Engineer: The target is a TipAS antibiotic-recognition domain-containing protein from Bacillota: MNDTAMEAQSFNEDMVHFLQEGLSVNTPQVLDRVKEHLSFLESKGHPSTPQDFLNQTEFFITDDYHRNMLEQQQVGYSYYLNKVASNYLSNQ

The starting binder is a nanobody: QVQLQESGGGLVQPGGSLRLSCAASGDISSFLAMGWYRQSPGKQRELVATIVRVFFTMHVYSVKGRFTISRENAKNAWYLQMNSLKPEDTGVYYCHAIDEGRRDSWGQGTQVTVSS

Predicted structure:
């Protein structure tokens, strides 16, 4: 598994963990992790803006297959990500 | 709308490996999602692994650690490396893409059979 795939898996696991711990979408730890992830993607030639992140999470809510993949990891996860993305964009 | 063609399916023993390839007829660099789905006998089609712009790669839990999705933008292709195959992995595997305009493209499917 290459660096980008490993980091993406780590980001996903961290975000699921934050939801399981009950961290709010505006908790500095949560927002910092998003910043770290987007910076990593940019460093690997995959620039992603806060708006791109929000748009992606909106796709996750509307596409049954991707929504179900996220919800299988933790109930509410697809919606948590969307609210994290919305809050992250608002703080930029 | 791009055309998608799968290859690499076949018959394999449990514990074996296969590598599926999806070739696209056009540029894939701006796609929102590129993925692999499977349909087992008597079941609905399910997403197995996906490359999405922000998350890069995700895999469904049951195949995590055994399957790896990857892409080669220069070849307009993406792949599914399947290791440690189990009989429950048997099914028809489809590649699928969603472009910037949220238009779907599906391959015709390739059979993977894991005999017990």
């Amino acid at each position: 598994m290459n660096d980008t795939a490993m980091e993406a898996q780590s980001f996903n696991e961290d975000m699921v963990h934050f939801l399981q711990e009950g961290l709010s979408v505006n908790t500095p730890q949560v927002l910092d992790r998003v910043k770290e992830h987007l910076s990593f993607l940019e460093s690997k030639g995959h620039p992603s803006t806060p708006q791109d992140f929000l748009n992606q999470t909106e796709f996750f809510i509307t596409d049954d297959y991707h929504r179900n993949m996220l919800e299988q990891q933790q109930v509410g996860y697809s919606y948590y990500l969307n609210k994290v993305a919305s809050n992250y964009l608002s703080n930029q | 709308q791009v055309q998608l063609q799968e290859s690499g399916g076949g018959l394999v023993q449990p514990g074996g490996s296969l590598r599926l390839s999806c070739a696209a007829s056009g540029d894939i660099s701006s796609f929102l999602a590129m993925g692999w789905y499977r349909q087992s006998p008597g079941k609905q089609r399910e997403l197995v692994a996906t490359i999405v712009r922000v998350f890069f790669t995700m895999h469904v839990y049951s195949v995590k650690g055994r399957f790896t999705i990857s892409r080669e933008n220069a070849k307009n292709a993406w792949y599914l490396q399947m290791n440690s195959l189990k009989p429950e992995d048997t099914g028809v595997y489809y590649c699928h893409a969603i472009d910037e305009g949220r238009r779907d493209s599906w391959g015709q499917g390739t059979q993977v059979t894991v005999s017990s």

How does it sit?

Analyst: Numbering runs sequentially along each chain, not by an antibody scheme. In the binder's CDR2, T50 hydrogen-bonds to target H66, and the backbone of R53 and V54 to target Q56. Binder V52, F55 and M58 gather around target F60. Binder A33 and I98 rest against target F59, and framework Y37 and L47 against target Y65. All structures, and all verdicts on binding, are computed rather than measured.

Engineer: What consequence does F56N have for binding?

Analyst: Essentially none is predicted, so the starting design remains the incumbent, our best so far. Asparagine keeps touching target T4 but lets go of H46. New bonds from binder L32 to target Q56 and binder R53 to target D52 may compensate.

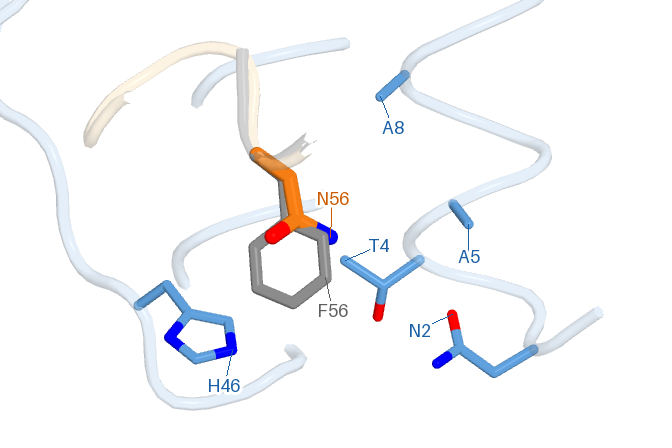
F56N, with the old side chain gray, the new one orange, and target residues including T4 and H46 blue. Dashes in these pictures mark polar contacts in a single prediction; some don't hold up in repeat predictions, and the text doesn't count them.

Engineer: Is T50I+I98L a weaker or stronger partner?

Analyst: Much weaker, the prediction suggests, with no reliable pose. Isoleucine lacks the hydroxyl that can bond to target H66, and leucine reshapes the side chain facing target F59, but neither mutation can be blamed alone.

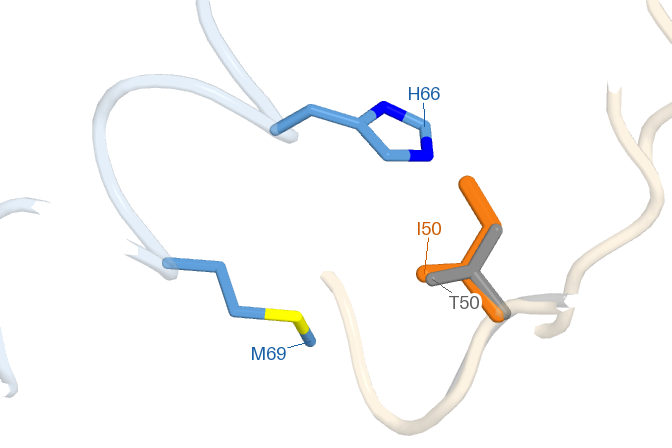
T50I beside target H66 and M69, with the variant laid onto the earlier design's pose.

Engineer: What does A33L do to affinity?

Analyst: It reduces predicted affinity. This CDR1 residue meets target F59 as either alanine or leucine, so the extra bulk finds no new partner and may crowd the site.

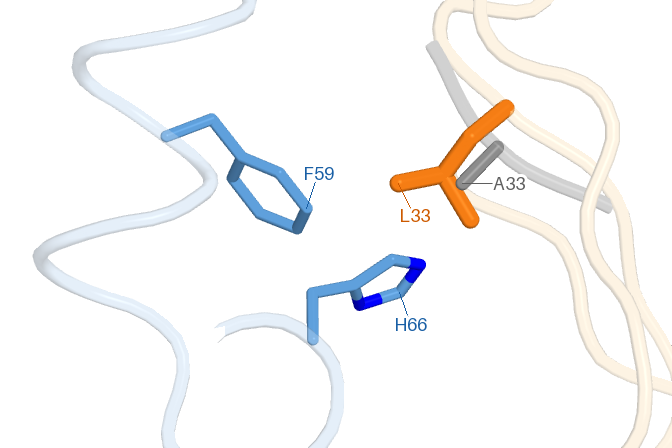
A33L with target F59 and H66.

Engineer: Explain whether A33M gains or loses affinity against the incumbent.

Analyst: It is predicted to lose a great deal, and the binder cannot be placed with confidence. Even a flexible chain seems too large for alanine's space beside target F59.

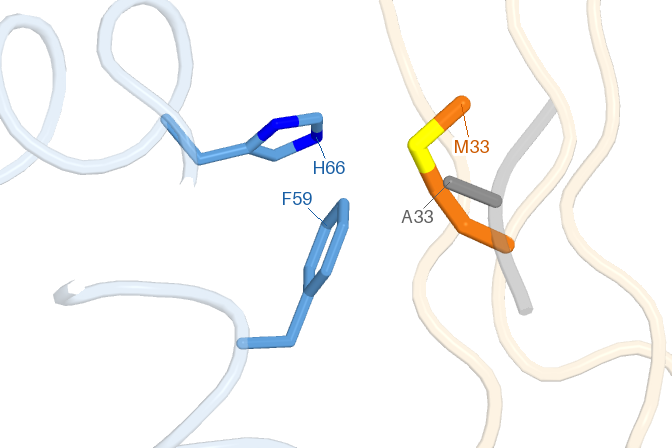
A33M with target F59 and H66.

Engineer: How does V54R affect binding?

Analyst: Modelled binding becomes weaker. Valine nestles against target F53 and Q56, its backbone bonded to H37 and Q56. Arginine gives that up and only grazes target L41, H46, P47 and S48, suggesting that a long, charged chain fits this partly hydrophobic spot poorly.

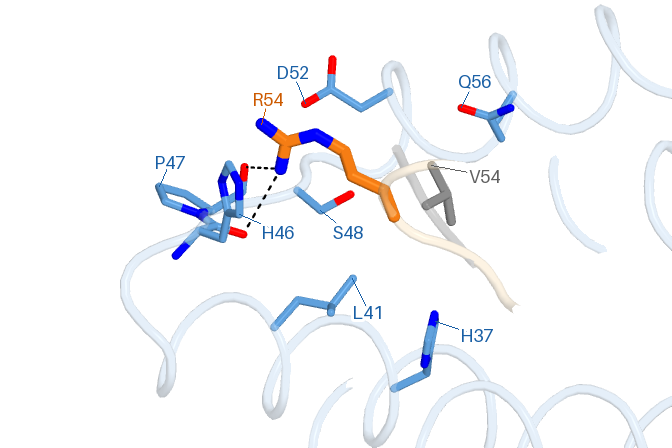
V54R among target H37, L41, H46, P47, S48 and Q56.

Engineer: Does R102T make a weaker or stronger partner?

Analyst: Apparently neither, as computed, so the incumbent stays. This CDR3 arginine merely brushes target F59 and T62, so there is probably little to lose. Threonine makes no lasting contact, and the pose shifts.

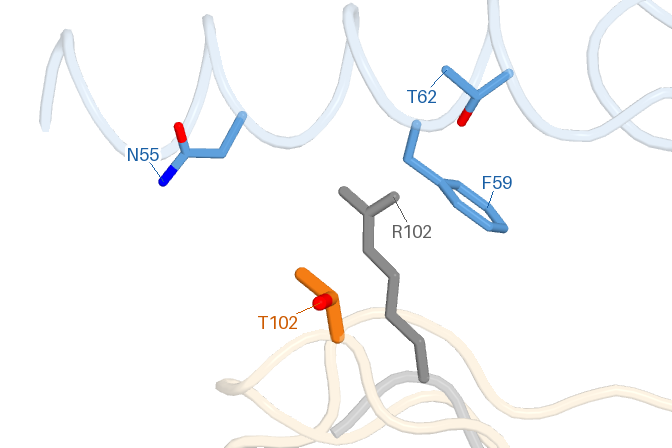
R102T with target N55, F59 and T62.

Engineer: What does F55Y+F56K do to affinity?

Analyst: It sharply reduces expected affinity, leaving no trustworthy pose. Tyrosine adds a hydroxyl to a ring surrounded by target F11, F53, F60 and L81, while lysine puts a charge where a ring meets target T4 and H46. Either could be responsible.

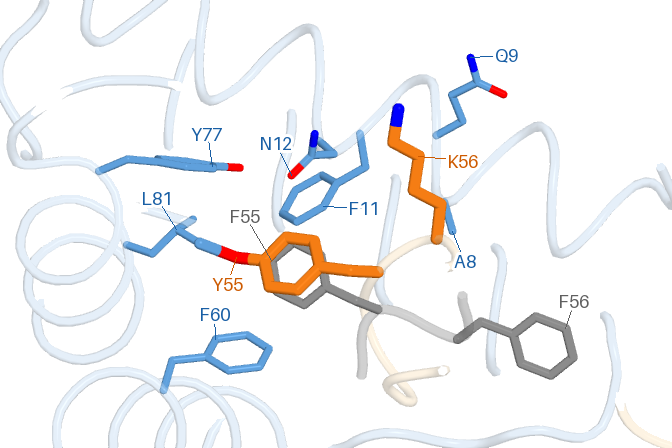
F55Y+F56K with target residues including F11, F60 and L81.

Engineer: Does M58Y gain or lose affinity?

Analyst: It loses predicted affinity, and its placement is uncertain. Methionine lies against target F60 and L70, where a rigid ring may adapt less well than a flexible chain.

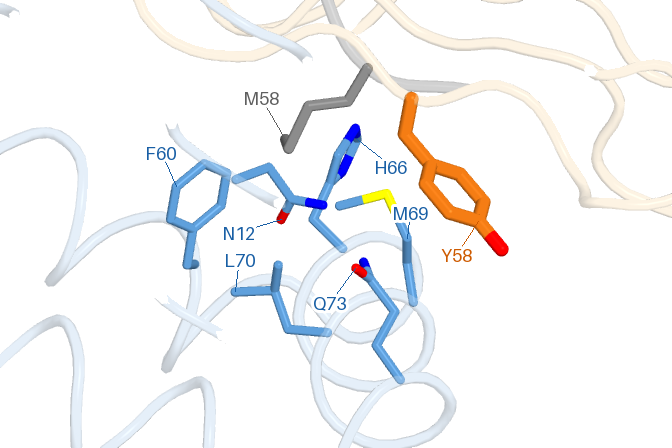
M58Y with target F60, H66, M69 and L70.

Engineer: What follows for binding from R53Y?

Analyst: Predicted binding probably weakens. Tyrosine leans on target Q56, but the backbone hydrogen bond to that residue disappears, which may be a poor trade.

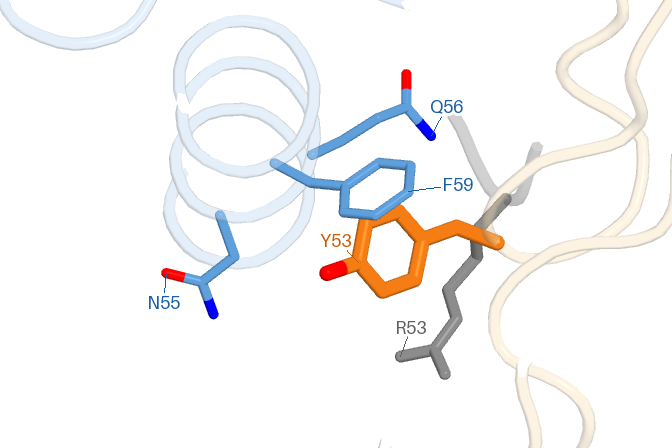
R53Y with target N55, Q56 and F59.

Engineer: Is R53L a weaker or stronger partner?

Analyst: Weaker, by prediction. Again packing against target Q56 replaces the backbone bond, although binder F56 picks up target F11 and F60. The side chain at 53 may influence how the loop presents its backbone.

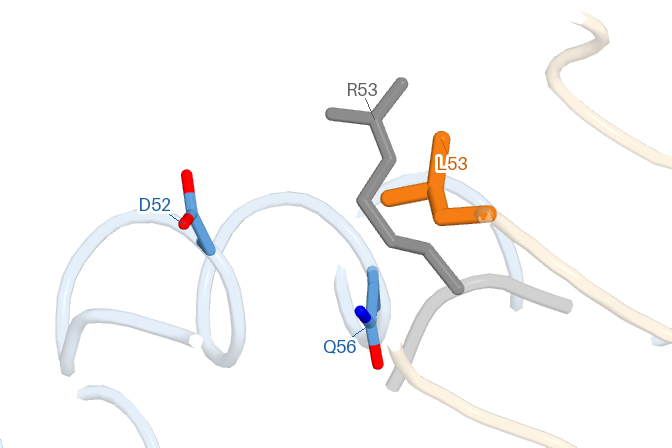
R53L with target D52 and Q56.

Engineer: What does V54L do to affinity?

Analyst: It raises predicted affinity greatly, and this variant becomes the incumbent. Leucine retains valine's packing and its backbone bonds to target H37 and Q56, while also reaching target L41 and D52. Next door, binder R53 gains a salt bridge to target D52 and a hydrogen bond to the backbone of target P47. A slightly longer hydrophobic chain seems to fill the space without dislodging the backbone.

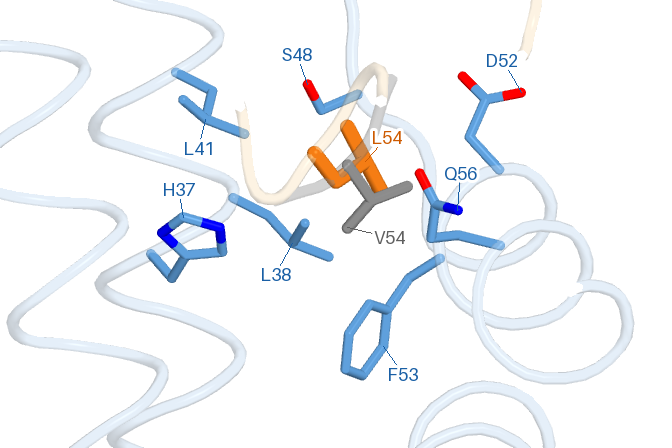
V54L among target H37, L41, D52, F53 and Q56.

Engineer: Explain whether R102F gains or loses affinity against this incumbent.

Analyst: It loses heavily in the prediction. The ring settles against target E58 and F59, a closer contact than arginine's, but binder V52 parts from target Q56 and binder R53 loses its bond to target P47. New packing in CDR3 may come at CDR2's expense.

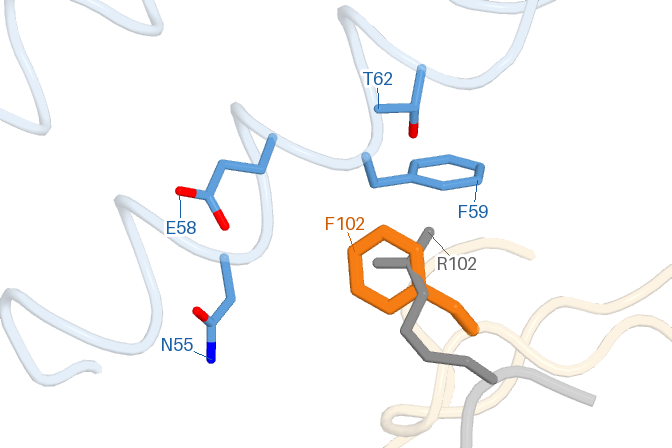
R102F with target E58, F59 and T62.

Engineer: What consequence does S30R+I98V have?

Analyst: Computed binding becomes stronger, and both mutations join V54L in the incumbent. In CDR1, serine has no stable partner, whereas arginine forms a salt bridge with target D52. The smaller valine in CDR3 still touches target F59. Backbone hydrogen bonds appear from binder L32 to target Q56 and binder E100 to target N55, although E100 also nears the like-charged target D52. The credit cannot be divided between the mutations.

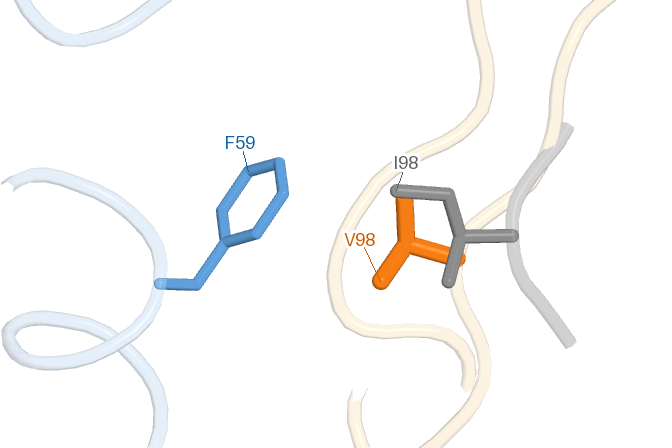
I98V beside target F59.

Engineer: Is V98W a weaker or stronger partner?

Analyst: Weaker, as modelled. Tryptophan still meets target F59, but binder E100 loses its bond to target N55, and binder T50 its contact with target M69. The large ring may push its neighbours out of position.

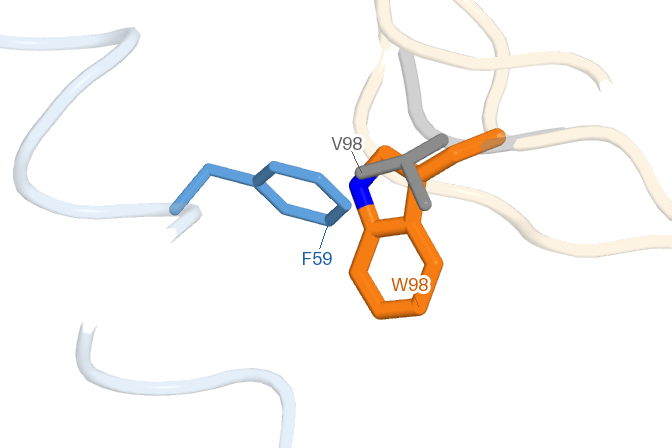
V98W beside target F59.

Engineer: What happens to affinity with F55S?

Analyst: It is predicted to fall steeply. Phenylalanine sits among target F11, F53, Q56, F60 and L81, while serine only skims target T4, A5, A8 and L41. Binder L54 also loses its backbone bond to target H37. Hydrophobic packing is apparently surrendered with nothing to offset it.

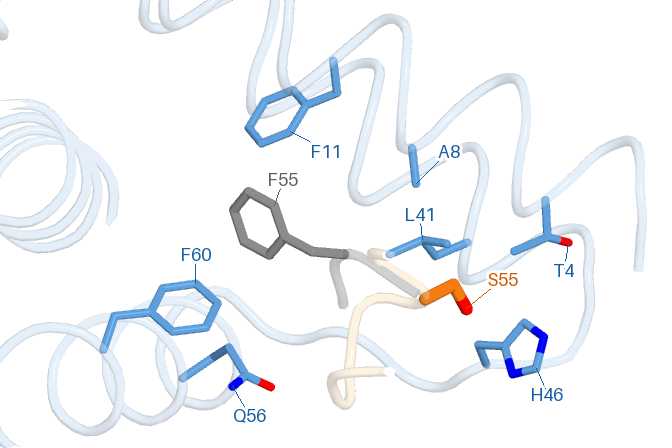
F55S with target T4, A8, F11, L41 and F60.

Engineer: Does V52S gain or lose affinity?

Analyst: It loses computed affinity. Serine keeps touching target F60 and adds Q56, but binder L54 loses its backbone bond to target Q56 and its contact with target D52. Valine probably suits the aromatic neighbour better and steadies the loop.

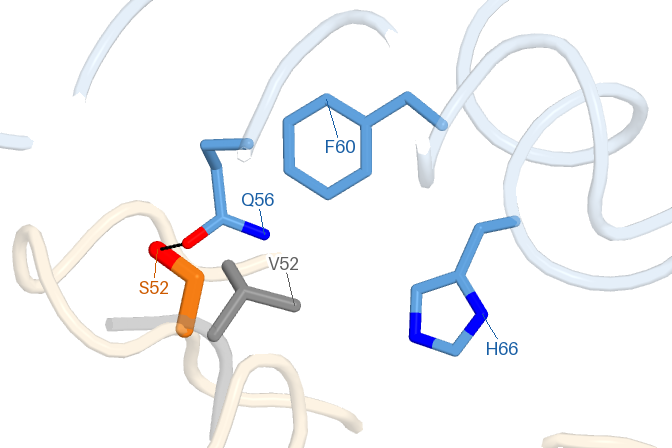
V52S with target Q56, F60 and H66.

Engineer: What consequence does F55G have for binding?

Analyst: Predicted binding becomes much stronger, and the incumbent takes on this mutation. Glycine gives up the ring's packing and scarcely reaches target A5 and A8, so its own contacts do not explain the gain. Binder R30 and R53 now lie against target P47, though R53's hydrogen bond there goes, and binder A33 reaches target H66. In this variant, binder F56 sits among target A8, Q9, N12, F60 and L70. Glycine may permit a backbone turn that serine disfavors, letting the neighbouring ring cover that surface.

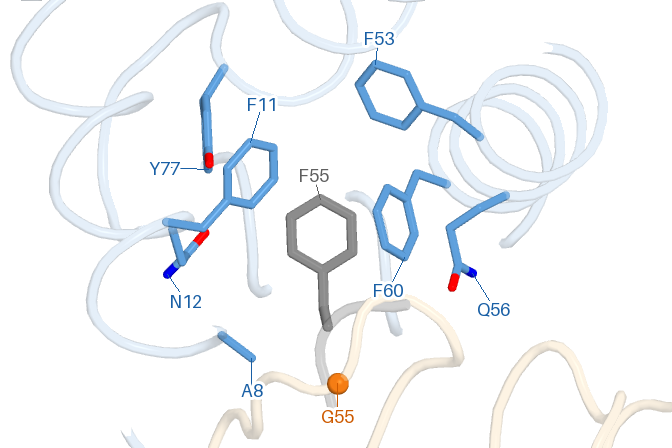
F55G with target A8, F11, F53 and F60.

Engineer: Is T50N+R53S a weaker or stronger partner?

Analyst: Far weaker, according to the prediction. Asparagine still hydrogen-bonds to target H66 but no longer packs against it, nor do binder A33 and L47. Serine bonds to target Q56 but forfeits arginine's contact with target P47 and its salt bridge and hydrogen bond to target D52. Either loss, or both, may matter.

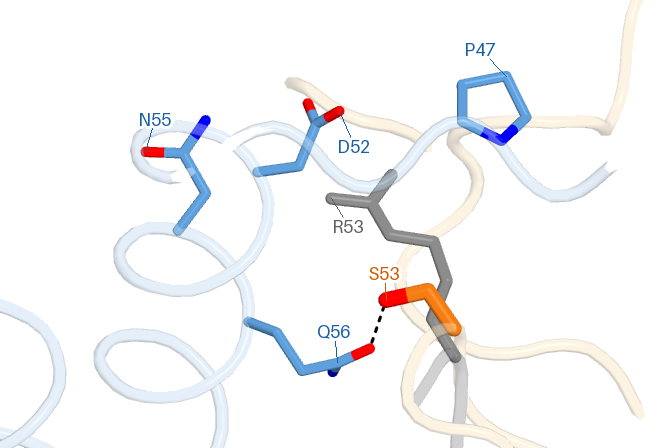
R53S with target P47, D52, N55 and Q56.

Engineer: Which design is best overall?

Analyst: S30R+V54L+F55G+I98V, which has a confidently modelled interface and is predicted to bind far better than the start: QVQLQESGGGLVQPGGSLRLSCAASGDISRFLAMGWYRQSPGKQRELVATIVRLGFTMHVYSVKGRFTISRENAKNAWYLQMNSLKPEDTGVYYCHAVDEGRRDSWGQGTQVTVSS

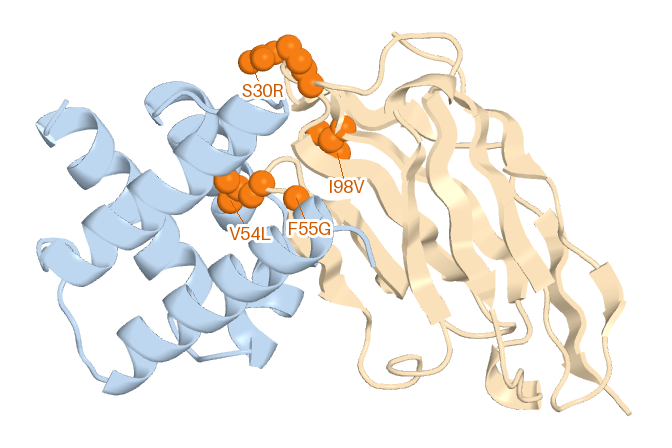
The whole final complex, target pale blue and binder pale orange, with side chains that differ from the start as orange spheres.

Engineer: What does this target want from a binder?

Analyst: The predictions favor an interface carried by CDR2, with its backbone hydrogen-bonded to target H37 and Q56. They favor leucine at binder 54 against target F53 and F60, and glycine at 55 beside a phenylalanine at 56. Hydrophobic binder V52 and M58 cover target F60, M69 and L70, while binder T50 both bonds to and rests on target H66. Arginines at binder 30 and 53 pair with target D52, and compact residues at binder 33 and 98 suit target F59, though R30 and V98 are supported only as a pair.

They disfavor bulk at binder 33, large rings at 58, 98 and 102, arginine at 54, serine at 52 or 55, and leucine or probably tyrosine at 53. Added contact seems to help only when the loop's backbone bonds survive it.